# A nanobody against an ABM domain protein

The surface this nanobody covers is part helix and part strand, with hydrophobic side chains lying among polar and charged ones. It belongs to an ABM domain-containing protein from Lactobacillales.

Target sequence: MIIVNAKFYIKEDKKSQFLKEIEGLISASKKDEGCLEYSLYESTDNQLEFVMIENWESQEAIEKHNTNPLLLAFAKNLSTYSSKKPVLQIAETK

Starting nanobody: QVQLVETGGGLVQPGGSLRLSCTASGFSYGGRYMYWVRQAPGKGLEWLSGIKGVTGKTSYARSVKGRFTISRDNAKNTLYLQMNSLQPDDTAVYFCVKRDTFPLLGETREYWGQGTQVTVSS

Modelled complex:
């Protein structure tokens, strides 16, 4: 199993647009083959910081997910919502 | 941290065959495009063959099409290059390369092996 944490840092005036767009991505990603978890969490310390917690069966599942049109569209627009670059953390379970 | 190790190089006579192996260790998030390049003495890098991770689609440079076959064993994390009908101008250092794309970061990263020498000579 592979764990992906994607951390997002969002501009205050873009928060509503970000949440609306990422809702579609979450729905589509949960249907992607090999997706075990795909959930967005908001930081209690800063309501402009978010983490997507993703669990995948395999590296192949992630590779297929990286071709998802909604992910690609979201990634293309992400800089317009972001106050700084996202951070990706990836680990494999034993 | 992705690491690539090539093996299977050596000395072979013209018309001979070799199978190169590239074993990957570590994990990468991005797409799994893997390919072989070579560098002959005093020449630049020449792309030879690639395999796409999602589709398994293979492609070949015209110079090696029909003689070389790329394949992959996902269970062993190993990429292969079967080289047949080798000729002296196939003499080169052969490198395995992994190319990962990270859509959320807008980045492409390449990981290179150390290379393995192939010498075709009588």

All structures and binding outcomes here are predictions, untested by experiment. Numbering runs sequentially along each chain, not by an antibody scheme. Every change is in the binder, and each design is compared with the current lead, at first the starting nanobody.

## The CDR1 and CDR3 loops

Do S28R, Y29E, P103V and L105Y strengthen binding to the target? No, predicted binding gets weaker. Neither this design nor the start settles into a reliable pose, so contacts cannot explain why.

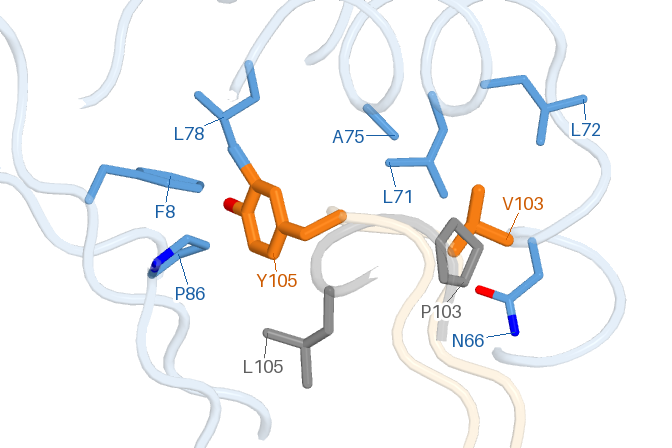
L105Y and P103V near target Asn66, Leu72 and Pro86, with old side chains gray, new ones orange and target residues blue. Throughout, dashed lines are the polar contacts of just the one model drawn; the text follows the consensus of the predictions, so the two can differ.

Will the target be bound less tightly after F27K, Y29A, R32N and F102Y? No, more tightly in the prediction, and a definite pose appears. Binder Lys27 forms a salt bridge with target Glu92, while Ala29 rests on target Val4 and hydrogen-bonds through its backbone to target Asn66. Binder Asn32 hydrogen-bonds to target Glu63, and Tyr102 meets target Leu88. No single change can claim the credit, and all four carry forward.

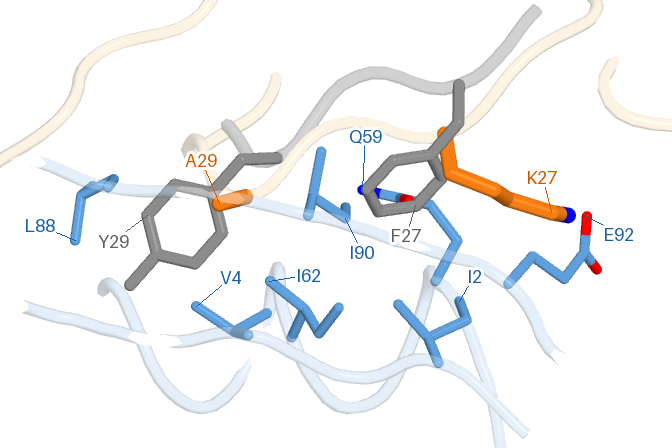
Y29A and F27K near target Ile2, Val4, Ile90 and Glu92.

What happens to binding with N32Q, Y102H and P103S? It is predicted to fall sharply, and the pose becomes uncertain. In the current lead, Pro103 lies against target Asn66 and Leu72. Serine may loosen that loop, though the other changes also put contacts with target Glu63 and Leu88 at risk.

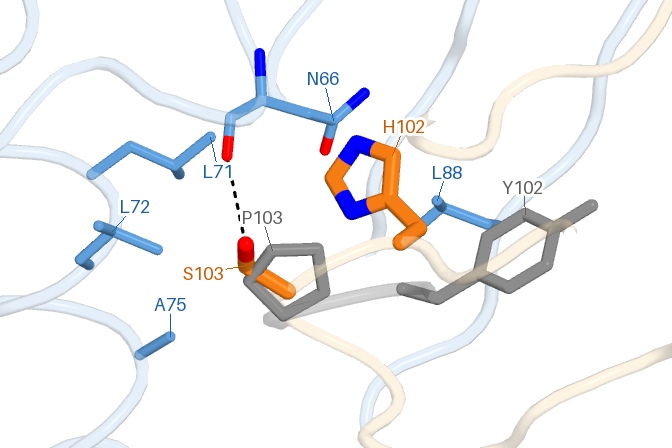
P103S and Y102H near target Asn66, Leu72 and Leu88.

Could S28M, A29I and G30T boost affinity? No, computed binding drops steeply, leaving no trustworthy pose. This stretch of CDR1 brings its backbone close enough to hydrogen-bond with target Gln59 and Asn66, so larger side chains may crowd it.

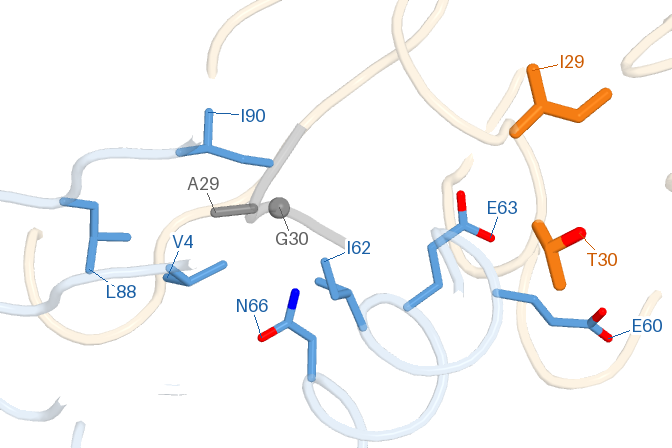
A29I and G30T laid onto the earlier design's pose, near target Val4, Ile62 and Asn66.

Does pairing K98L with L105I help or hurt? It hurts badly in the prediction, and no clear pose remains. The current lead's Lys98 only grazes target Glu63, whereas its Leu105 sits against target Pro86 and Leu88. Either the lost charge or isoleucine's different branching could be responsible.

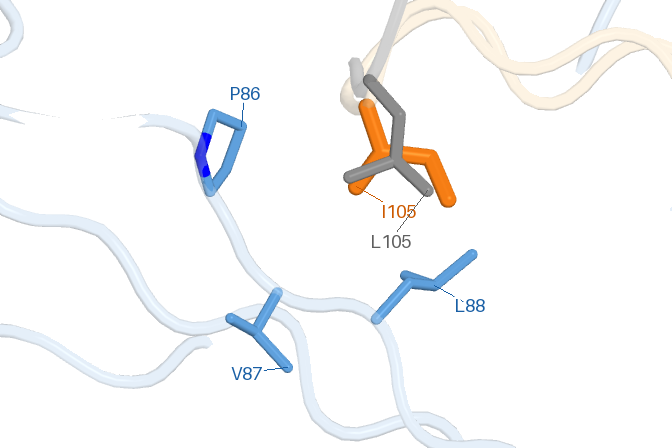
L105I near target Pro86, Val87 and Leu88.

Do A29L, G30Y, L104K and E107Q strengthen binding? No, modelled binding gets far weaker, without a dependable pose. Binder Leu104 nestles among target Phe8, Leu71, Phe74 and Ala75, probably a costly place to bury lysine. Glutamine also removes the charge binder Glu107 needs for its salt bridge with target Lys85.

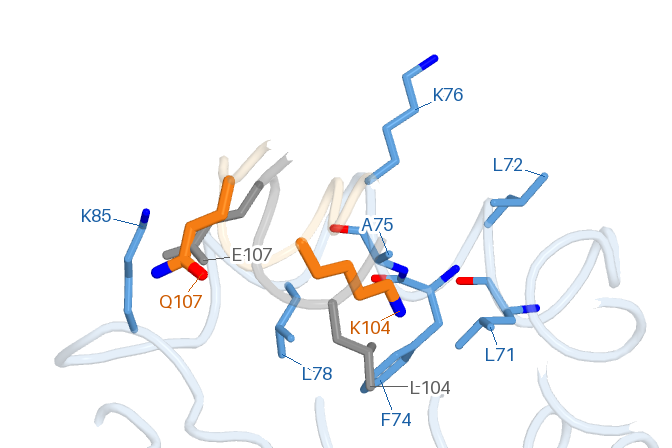
L104K and E107Q laid onto the earlier design's pose, near target Leu71, Phe74 and Lys85.

Will the target be held less tightly after G31A, V54T, Y102F and L104D? Yes, far less tightly by prediction, and the binder cannot be placed reliably. Aspartate offers that same hydrophobic pocket a negative charge, which seems no more welcome. Threonine meanwhile alters binder Val54, which leans on target Glu63 and Lys64.

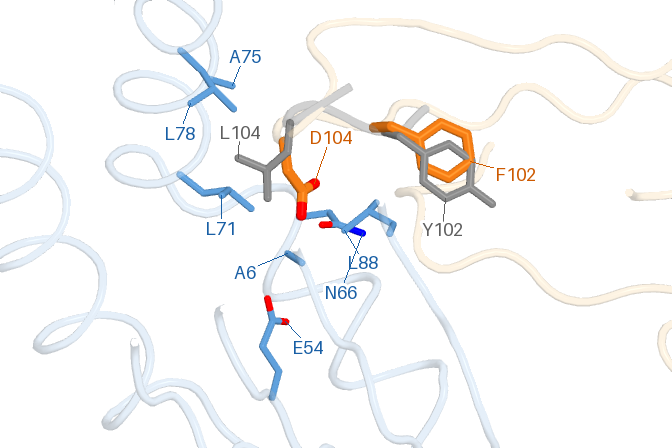
L104D and Y102F near target Leu71, Ala75 and Leu88.

## Around target Glu63 and Glu92

What happens to binding with K27F, A29Y and N32Y? It is expected to go down. Binder Tyr29 reaches more hydrophobic surface, including target Ile62 and Ile90, but Phe27 cannot pair with target Glu92 and Tyr32 loses the hydrogen bond to target Glu63. Salt bridges from binder Arg72 to target Glu63 and binder Glu107 to target Lys85 also disappear.

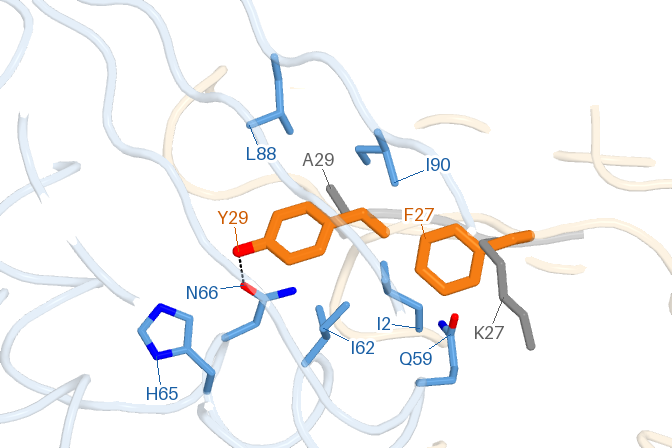
A29Y and K27F near target Ile62, Asn66 and Ile90.

Could N32S, Y102F and G106Q boost affinity? Yes, predicted binding improves, and this design becomes the current lead. Binder Ser32 still touches target Glu63 without the hydrogen bond, Phe102 stays on target Leu88, and Gln106 brushes target Ala75. Binder Val54 now also reaches target Thr67, which suggests a closer fit along the helix without revealing which change produces it.

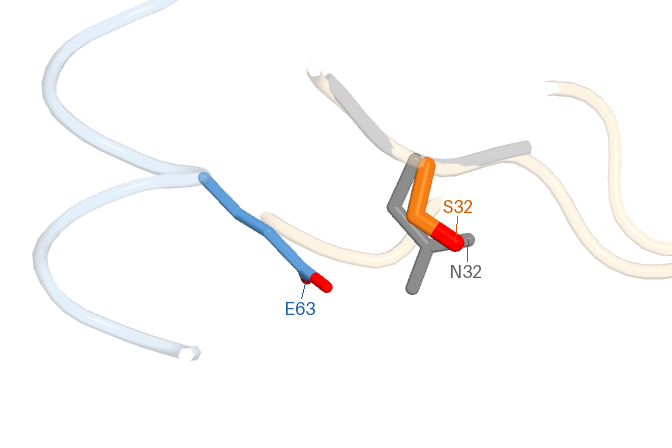
N32S beside target Glu63.

Do K27F, A29Y and V54A help or hurt? They hurt predicted binding. Binder Tyr29 gains a hydrogen bond to target Glu92, but Phe27 gives up the salt bridge there. Binder Ala54 scarcely reaches target Glu63, Lys64 and Thr67, where valine fits snugly.

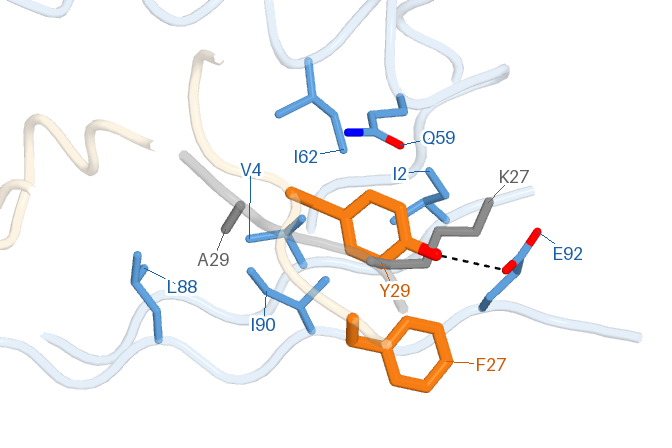
A29Y and K27F near target Ile2, Ile62 and Glu92.

Do K27F, A29Y and V54A strengthen binding when G31S joins them? No, computed binding is far weaker than the current lead's. Only G31S separates this design from the previous one, so serine appears to deepen the loss here. It merely skims target Glu63, Asn66 and Thr67, and may disfavor a backbone shape that glycine allows.

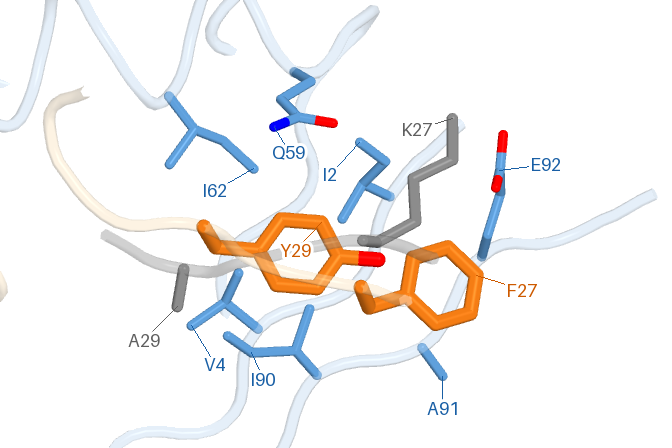
A29Y and K27F near target Ile62, Ile90 and Glu92.

## The hydrophobic pocket and target Asn66

Will the target be bound less tightly after F102Y, L104K, Q106S and E107M? Yes, much less tightly in the model, with no convincing pose. Again a charge replaces the binder's pocket leucine while target Lys85 loses its partner, so the two likely costs cannot be separated.

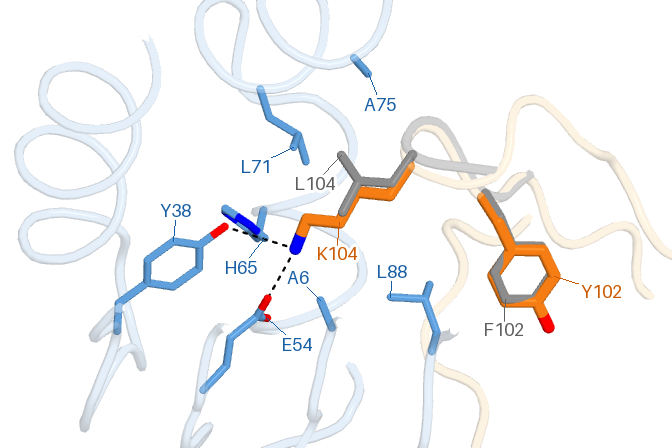
L104K and F102Y near target Leu71, Ala75 and Leu88.

What happens to binding with A29Y, G31S, S32Y and R99K? It is predicted to decline. Binder Tyr29 takes over target Ile2 and Ile90 from binder Lys27, as though the two compete for room. Binder Ser31 and Tyr32 both contact the helix, but the Arg72 salt bridge to target Glu63 is lost. Binder position 99 makes no lasting contact either way.

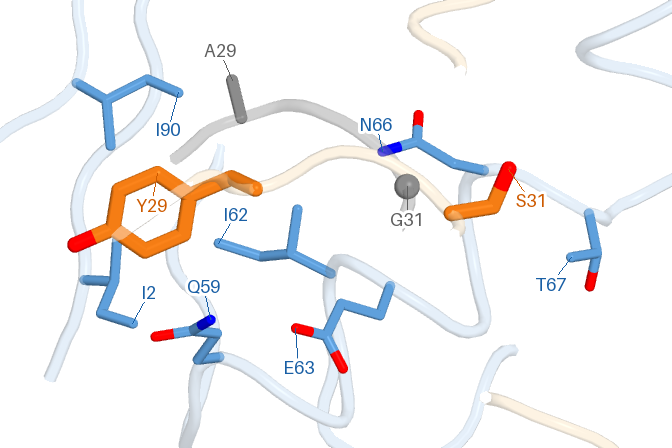
A29Y and G31S near target Ile2, Asn66 and Ile90.

Could A29N, G30H, L104M and Q106S raise affinity? No, predicted binding falls a long way, and the pose is unresolved. Methionine keeps binder position 104 hydrophobic, so buried charge is no explanation there. Its shape may suit the pocket poorly, or the enlarged CDR1 residues may crowd the target helix.

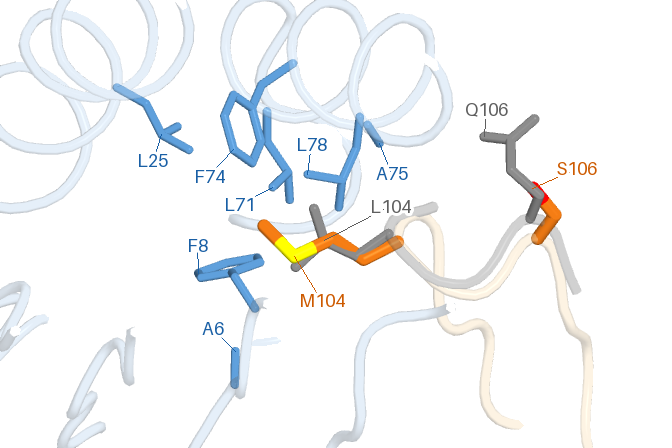
L104M and Q106S near target Phe8, Phe74 and Ala75.

Do F102I, P103A, L104Y and E107R help or hurt? They hurt modelled binding greatly, although binder Tyr104 occupies the pocket and hydrogen-bonds to target Tyr38 and Glu54. Binder Arg107 loses the salt bridge to target Lys85, Ile102 hardly reaches target Leu88, and Ala29 leaves target Val4. New bonds in one place apparently fail to repay losses elsewhere.

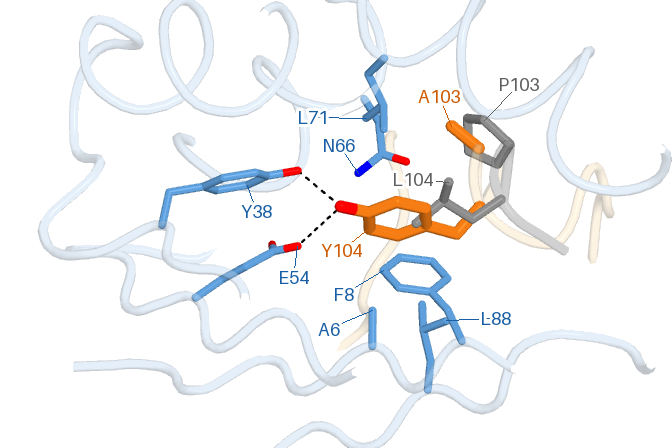
L104Y and P103A near target Phe8, Tyr38, Glu54 and Asn66.

## The target strands at Ile2 and Ile90

Do K27Y and P103W strengthen binding? Yes, predicted binding is stronger, and both changes enter the current lead. Binder Tyr27 lies on target Ile2 and Ile90 and replaces the salt bridge to target Glu92 with a hydrogen bond. Binder Trp103 keeps proline's contacts and adds a hydrogen bond to the backbone of target Asn66. The backbone of binder Gly31 now bonds to that asparagine too, and binder Leu104 reaches target Leu78. Either change, or both, may drive the gain.

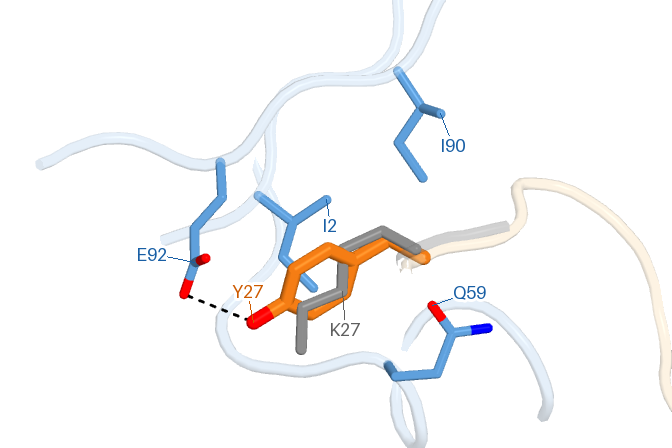
K27Y near target Ile2, Ile90 and Glu92.

Will the target be held less tightly after Y27E and S32R? Yes, far less tightly by prediction, with no reliable pose. Glutamate removes the binder's aromatic ring and probably repels target Glu92. Arginine might seem a good partner for target Glu63, yet binder Arg32 also occurs in the start, which likewise lacks a clear pose.

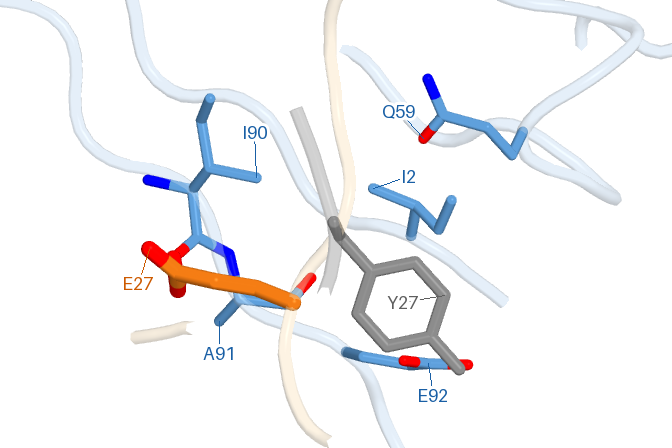
Y27E near target Ile2, Ile90 and Glu92.

What happens to binding with Y27F, A29Y and W103P? It is expected to drop sharply. Binder Phe27 shifts to target Ala91, while Tyr29 takes over target Ile90 and Glu92. The hydrogen bonds from binder positions 103 and 31 to target Asn66 both vanish.

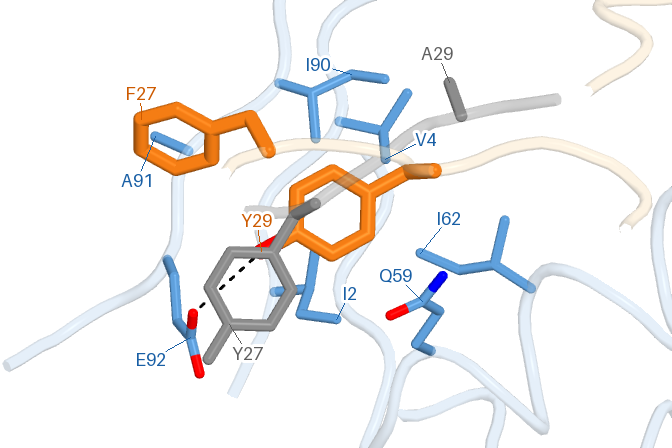
A29Y and Y27F near target Ile90, Ala91 and Glu92.

Could S28T, A29Y and W103P boost affinity? No, computed binding is much reduced. Binder Thr28 adds a hydrogen bond to target Gln59, but binder positions 29, 31 and 103 all lose theirs to target Asn66. Binder Tyr27 also leaves target Ile2 and Ile90, plausibly displaced by the new tyrosine.

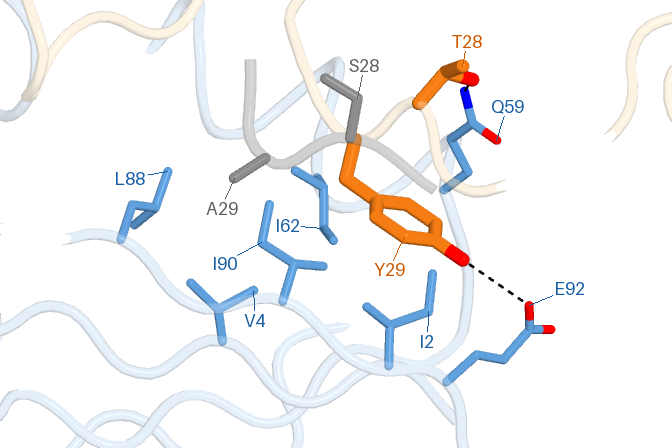
A29Y and S28T near target Gln59, Ile62 and Ile90.

## The whole interface

The best design is the one that introduces K27Y and P103W. Relative to the start it carries F27Y, Y29A, R32S, P103W and G106Q. It is predicted to bind far better, though confidence in its interface is only moderate.

Final nanobody: QVQLVETGGGLVQPGGSLRLSCTASGYSAGGSYMYWVRQAPGKGLEWLSGIKGVTGKTSYARSVKGRFTISRDNAKNTLYLQMNSLQPDDTAVYFCVKRDTFWLLQETREYWGQGTQVTVSS

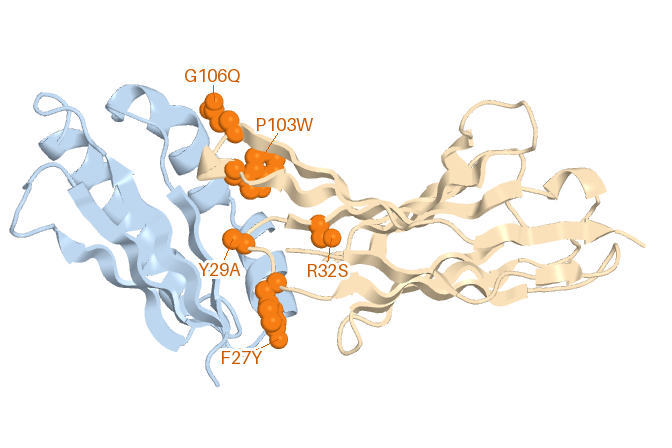
The final complex, with the target pale blue, the binder pale orange and side chains that differ from the start as orange spheres.

So what does this target want? In CDR1, the predictions favor a residue at 27 that covers target Ile2 and Ile90 while offering a polar tip to target Glu92, as tyrosine and lysine do. They favor small residues from 28 to 32, where the backbone bonds to target Gln59 and Asn66. Binder Val54 and framework Arg72 support the contact around target Glu63.

In CDR3, they favor phenylalanine at 102 and leucine at 105 against target Leu88, tryptophan at 103 beside target Asn66, leucine at 104 in the hydrophobic pocket, and glutamate at 107 opposite target Lys85.

Because the changes come in groups, the warnings are inferences. The predictions argue against bulk at binder positions 29 to 31, phenylalanine or glutamate at 27, charge at 104 and losing the acid at 107. Tyrosine at 29 deserves particular suspicion: it touches more of the target than alanine does, yet every design that restores it is predicted to bind less well.